Q: The target is a metallopeptidase family protein from Eubacteriales.

Target sequence: MISFDEMGELLDKLAEELPPEFFHELNGGIILLPQVELHPEGRANDLYVLGRYFKSPDMGRYIAIYYGSFERLFSHLSGQALTAELRKTLRHEFRHHMESLSGERGLEIEDEEFMRRYRESKRGD

Starting nanobody, numbered sequentially along the chain: QVQLQESGGGLVQPGGSLRLSCAASGSISSFWSMGWYRQAPGKQRELVAAITSGGSIFYADSVKGRFTISRDNAKNTVYLQMNSLKPEDTAVYYCTARRKVRDPDYWGQGTQVTVSS

Backbone model:
Amino acid sequence: MISFDEMGELLDKLAEELPPEFFHELNGGIILLPQVELHPEGRANDLYVLGRYFKSPDMGRYIAIYYGSFERLFSHLSGQALTAELRKTLRHEFRHHMESLSGERGLEIEDEEFMRRYRESKRGD
Amino acid sequence: QVQLQESGGGLVQPGGSLRLSCAASGSISSFWSMGWYRQAPGKQRELVAAITSGGSIFYADSVKGRFTISRDNAKNTVYLQMNSLKPEDTAVYYCTARRKVRDPDYWGQGTQVTVSS
């Protein structure tokens, strides 16, 4: 298994593959964490979380990648195979980011328009 | 250890112009991305414009054709030229910068822009 610092360097290279617009509003960046993260619905402590996407009013939007989870699942992989798994994980979290941006803005706009129409329909009694 | 200093905000009449500047200081002299957000009272903050070191530029739809972002890499400074200002542009404008692609953004303290007759 590559070291924590080596995975950080690899993660930098993989992030640079993505279009710059994917990083809009990702104000907390992409954080590599040393810990193992387990899924709370795992039945035998065998369901590892490799990455998460976070959004909060206080801390903004960011992606976490869990080095410990990669070590537990993928310590046996070659450098190319490990790179492919990390790339897949990172891109999965960016999909969550892009969906959050589109959905949050779309839902916010839809909610405002829905309430406007609802209030107007009630006025036309 | 990176500090962003905004300037150029103020009060301006509708149809007027302002130029915002943001200078980065500290031990790091280059940034992958610099840009501007704004937040009006009672609204969520929004990305207004951003420019990368590779020259990619983004504008929010609400400001396209009226605002122009540029950067001076030698000075680590980003500019926002704001023309044809409207009352809807009234907000606190925040400079942001990102040192490396995966790093968090640095944020300035903000500068007030008020468009009012």

A: All structures and binding outcomes here are computed predictions, not measurements.

Q: True or false: changing the binder's W to Y at position 32, F to Y at position 58 and D to S at position 105 boosts its affinity.

A: True, predicted affinity goes up, and this becomes the parent sequence. In CDR1, W32 lies against the target's F23, whereas Y32 meets E16. In CDR2, F58 has no lasting contact, but Y58 reaches the target's E21. In CDR3, D105 only grazes the target's L26 and N27, while S105 forms a backbone-to-backbone hydrogen bond with N27.

Elsewhere, the binder's R45 gains a salt bridge to E25, its R98 a hydrogen bond to the F23 backbone, and its W107 a contact with N27. No single substitution can take the credit.

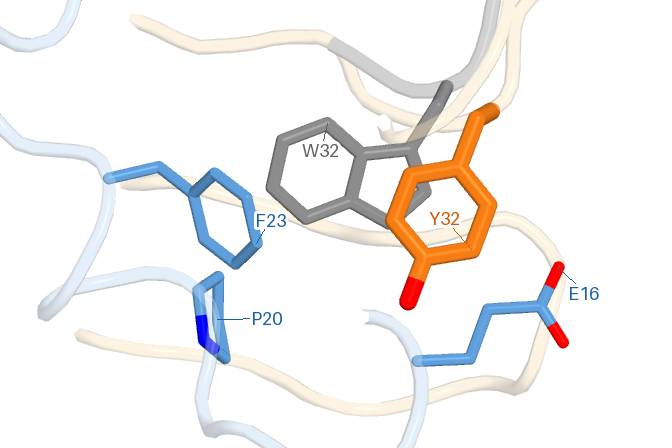
W to Y at position 32 near the target's E16, P20 and F23, with the old side chain gray, the new one orange and target residues blue. Dashes in these pictures mark polar contacts in a single prediction; the description keeps to bonds found in a majority of the models.

Q: Does S to A at position 56 strengthen or weaken the complex?

A: It does neither in the prediction, so the parent keeps S56. Both serine and alanine at this CDR2 position rest against the target's P20, suggesting that the hydroxyl adds little.

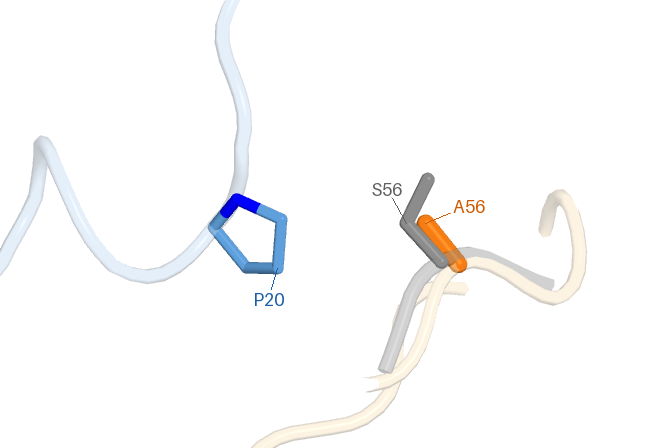
S to A at position 56, beside the target's P20.

Q: Estimate whether S to K at position 105 improves, impairs or maintains binding.

A: It likely impairs it severely, and S105 stays. The serine's backbone pairs with that of the target's N27, but the lysine variant has no reliable placement on the target. Lysine has the same backbone groups, so its long, charged side chain may be hard to fit beside this target loop.

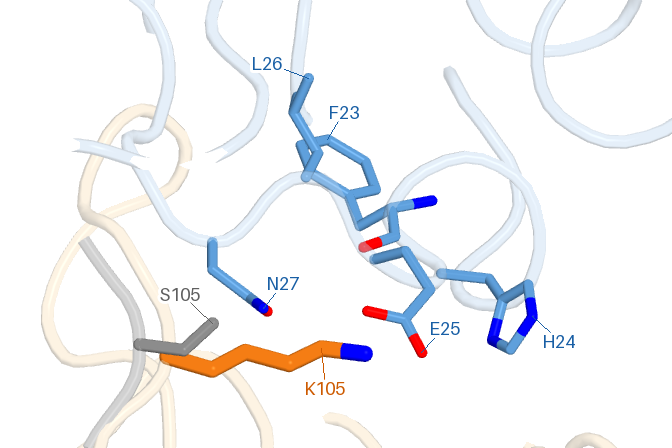
S to K at position 105, overlaid on the parent's pose near the target's F23 through N27.

Q: Is K to S at position 100 a gain or a loss for binding?

A: Seemingly a large loss, and it is not kept. K100, in CDR3, makes no persistent contact with the target, yet the serine variant yields no trustworthy complex. The contacts do not explain this.

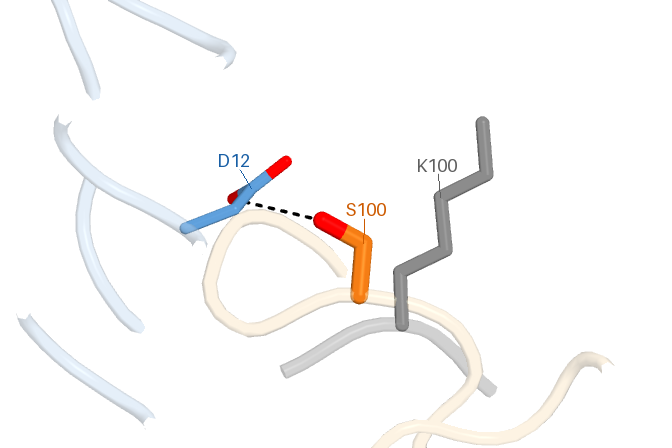
K to S at position 100, with the target's D12.

Q: How does S to L at position 33 compare with the parent sequence?

A: It probably outperforms the parent, and it is carried forward. S33 in CDR1 has no stable partner, whereas L33 nestles against the target's P20 and F23. Covering these nonpolar helix residues with a nonpolar side chain plausibly outweighs the loss of the hydrogen bond from the binder's R98 to the F23 backbone.

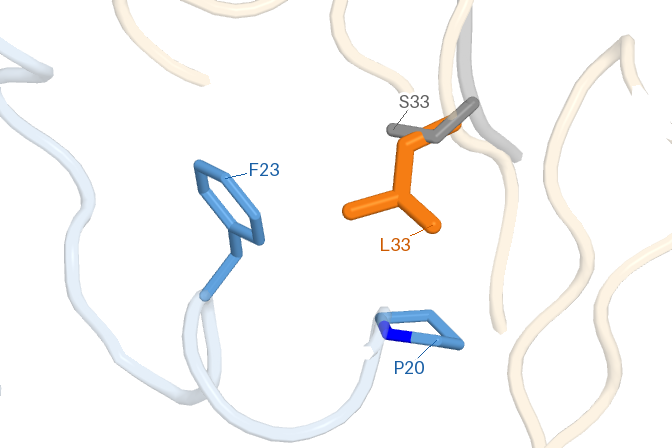
S to L at position 33, beside the target's P20 and F23.

Q: Should I expect S to G at position 56, R to M at position 98 and S to H at position 105 to leave binding intact or change it?

A: Expect a change, much for the worse, so the parent stands. In the parent, S56 touches the target's P20, R98 lies against F23 and hydrogen-bonds to the L26 backbone, and S105 pairs with N27. The variant has no dependable pose. Methionine cannot donate arginine's side-chain hydrogen bond, and histidine may crowd the target loop, but this step cannot separate the effects.

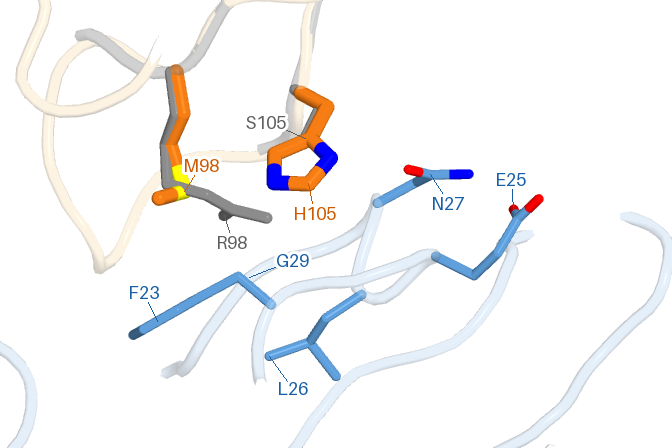
R to M at position 98 and S to H at position 105, overlaid on the parent's pose near the target's F23, L26 and N27.

Q: True or false: Y to V at position 32, L to W at position 33 and V to T at position 101 together raise affinity.

A: False; predicted affinity falls sharply, and none is kept. The parent's Y32 meets the target's E16, L33 covers P20 and F23, and V101 in CDR3 sits among D12, A15, E16 and F23. No convincing complex emerges for the variant. Valine may be too short, tryptophan too bulky or threonine too polar for this shared patch.

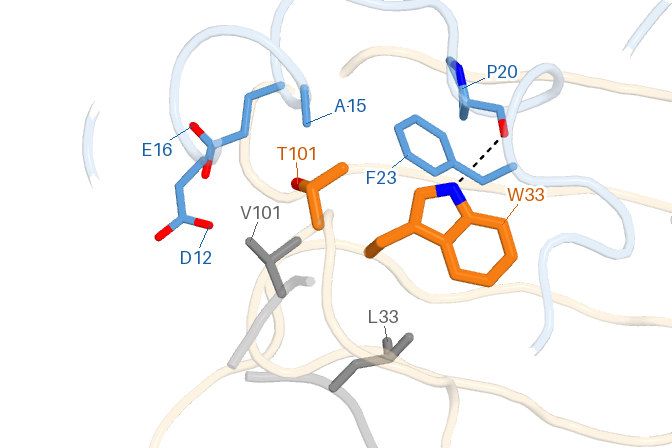
V to T at position 101 and L to W at position 33, near the target's A15, E16, P20 and F23.

Q: Does P to S at position 104 strengthen or weaken the complex?

A: It weakens the modelled complex greatly, so proline remains. P104 rests on the target's G28, while the serine variant cannot be placed with confidence. Proline's ring may both cover the exposed glycine backbone and hold CDR3 in shape, and serine is poorly suited to either job.

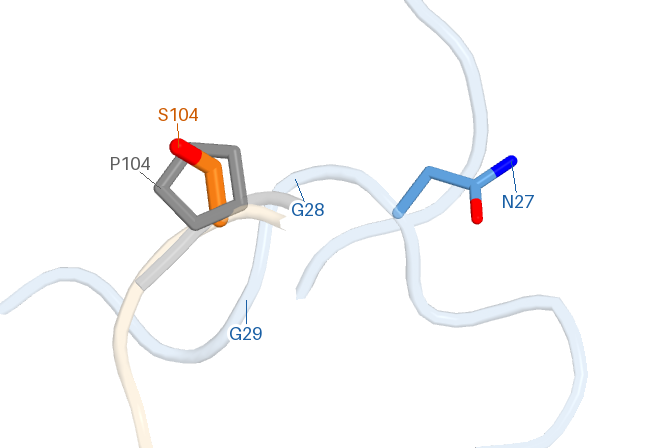
P to S at position 104, beside the target's N27, G28 and G29.

Q: Estimate what Y to F at position 32 does to binding.

A: It likely impairs it badly, and Y32 is retained. F32 keeps tyrosine's contact with the target's E16 and adds one with F23, while the binder's W107 loses a hydrogen bond to N27. Only a hydroxyl is removed, so that group appears to matter, although these contacts do not readily account for so large a drop.

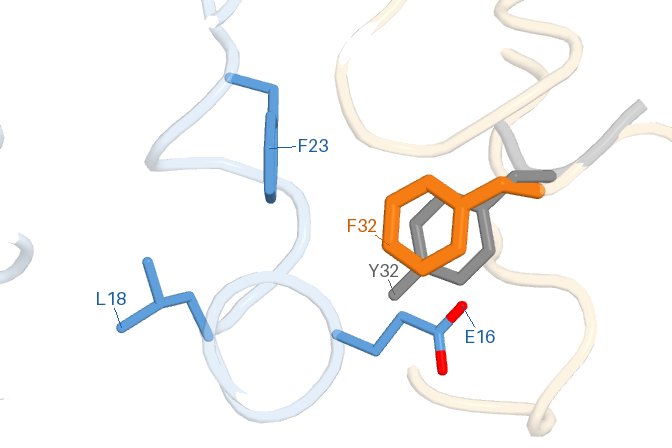
Y to F at position 32, near the target's E16, L18 and F23.

Q: Would you call R to D at position 102 a gain or a loss?

A: A heavy predicted loss, and the parent is unchanged. R102 in CDR3 lies along the target's G8, L11, D12 and I30, forms a salt bridge with D12, and pairs its backbone with that of I30, in a strand. The aspartate variant finds no credible pose. A short, negative side chain presumably cannot span this surface and would repel D12.

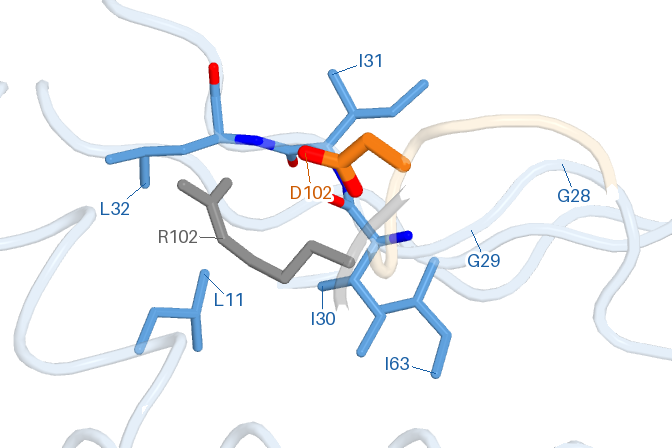
R to D at position 102, overlaid on the parent's pose near the target's L11, I30 and L32.

Q: Evaluate Y to K at position 32, L to S at position 33 and S to D at position 105 against the parent sequence.

A: The variant probably underperforms it by far, and is set aside. Its placement is too uncertain to show what replaces the parent's contacts with the target's E16, P20, F23 and N27. Positions 33 and 105 revert to their starting residues, which may undo earlier gains. Lysine could in principle pair with E16, but its own effect is not isolated.

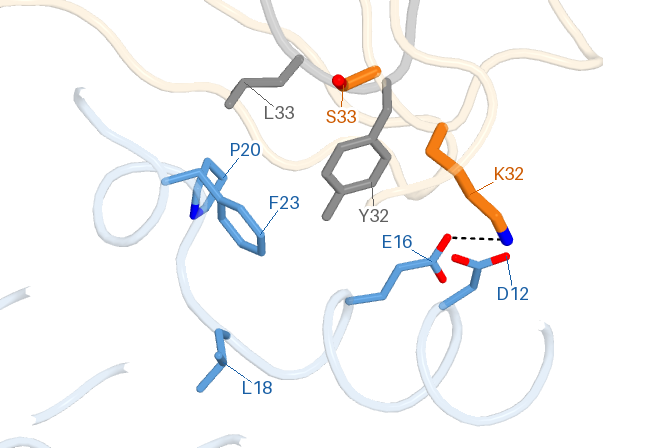
Y to K at position 32 and L to S at position 33, near the target's E16, P20 and F23.

Q: Should I expect R to S at position 102 to leave binding intact?

A: No, expect it to become far worse; R102 stays. Serine can neither form the salt bridge to the target's D12 nor match arginine's reach across G8, L11 and I30, and no reliable complex is predicted. Since serine is neutral, repulsion is probably not the whole story for aspartate: losing arginine seems costly in itself.

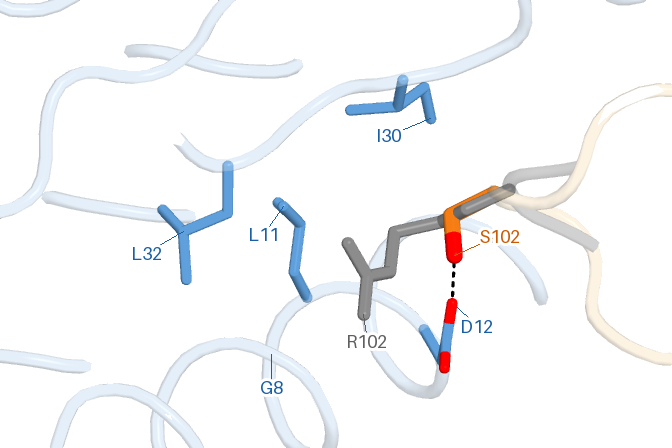
R to S at position 102, near the target's G8, L11, D12 and I30.

Q: True or false: R to L at position 98, R to L at position 102 and D to S at position 103 increase affinity.

A: False; computed affinity drops steeply, and the parent holds. D103 merely brushes the target's G29, but both arginines combine nonpolar contact with polar bonds, R98 to the L26 backbone and R102 to D12. The variant has no well-defined pose. Leucine offers only the nonpolar part, a plausible cause, though the blame cannot be divided.

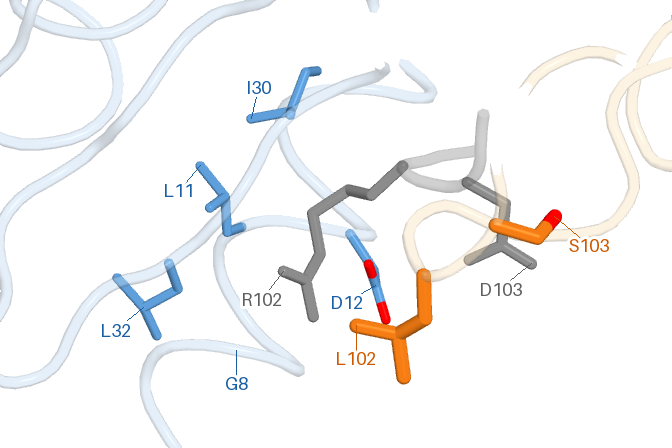
R to L at position 102 and D to S at position 103, overlaid on the parent's pose near the target's L11, D12 and I30.

Q: Do Y to K at position 32, R to T at position 102 and S to Y at position 105 strengthen or weaken the complex?

A: They are predicted to weaken it drastically, and are not adopted. They replace the binder residues that meet the target's E16, D12 and N27, leaving no dependable pose. Losing R102 could suffice, judging by the single substitutions there, so this says little about the other positions.

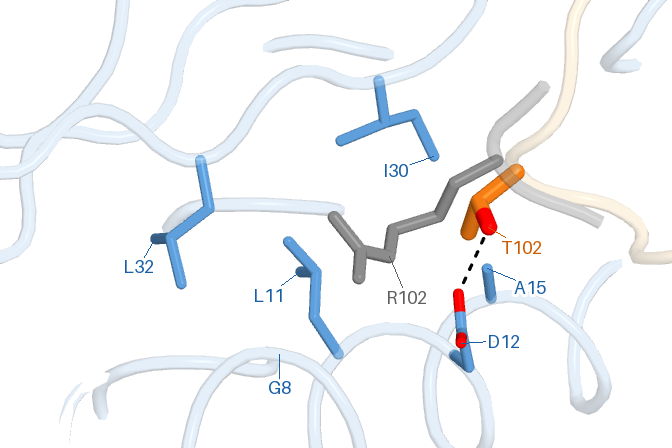
R to T at position 102, near the target's G8, L11, D12 and I30.

Q: Estimate whether R to P at position 99 improves, impairs or maintains binding.

A: It likely improves it, and P99 joins the parent sequence. Neither residue at this CDR3 position stays in contact with the target, but the binder's R102 gains a hydrogen bond to the backbone of the target's G8. Proline restricts the backbone, so it may set the loop in a shape that presents R102 better.

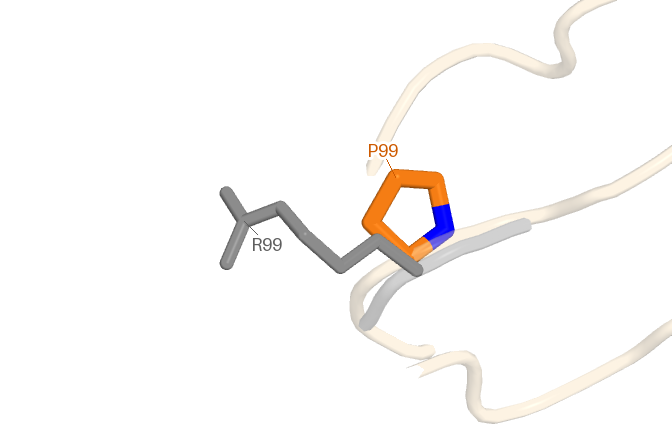
R to P at position 99, with no target residue close enough to draw.

Q: With P99 in place, is K to S at position 100 a gain or a loss?

A: Seemingly a large loss again, so K100 stays. Neither lysine nor serine holds a contact with the target, but the binder's R102 loses its hydrogen bond to the G8 backbone. Lysine may support the loop's shape, or its charge may suit the acidic target helix nearby; both are inferences.

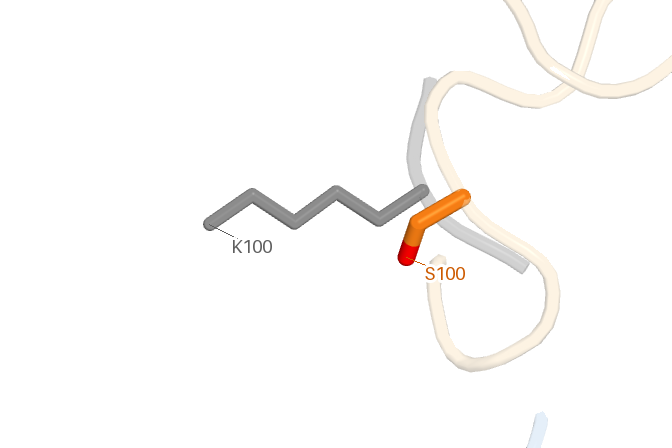
K to S at position 100, with no target residue near enough to show.

Q: Which design comes out best overall?

A: The one carrying Y32, L33, Y58, P99 and S105. It is predicted to bind far better than the starting nanobody, with a confidently modelled interface.

Final sequence: QVQLQESGGGLVQPGGSLRLSCAASGSISSFYLMGWYRQAPGKQRELVAAITSGGSIYYADSVKGRFTISRDNAKNTVYLQMNSLKPEDTAVYYCTARPKVRDPSYWGQGTQVTVSS

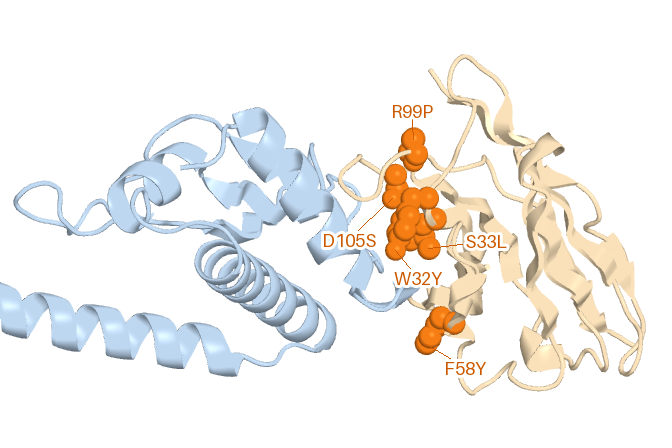
The final complex, with the target pale blue, the binder pale orange and side chains that differ from the start as orange spheres.

Q: What does this target want from a binder?

A: The predictions favor a long, positive arginine at binder position 102, bridging to the target's D12 and pairing with the I30 backbone. They favor nonpolar cover for the target's P20 and F23, with leucine at 33, and tyrosine over phenylalanine at 32, beside E16. Along the target loop from H24 to G28, they favor proline at 104 and a small serine at 105. Away from direct contact, proline at 99 and lysine at 100 are preferred, while 56 accepts serine or alanine.

The binder's Y58, R98 and V101 and its framework residues Y37, R45, L47 and W107 also carry the modelled interface, though none is tested alone. The predictions argue against shortening R102 or reversing its charge, putting lysine at 105 or serine at 100 or 104, and assuming that a residue without contacts is free to change.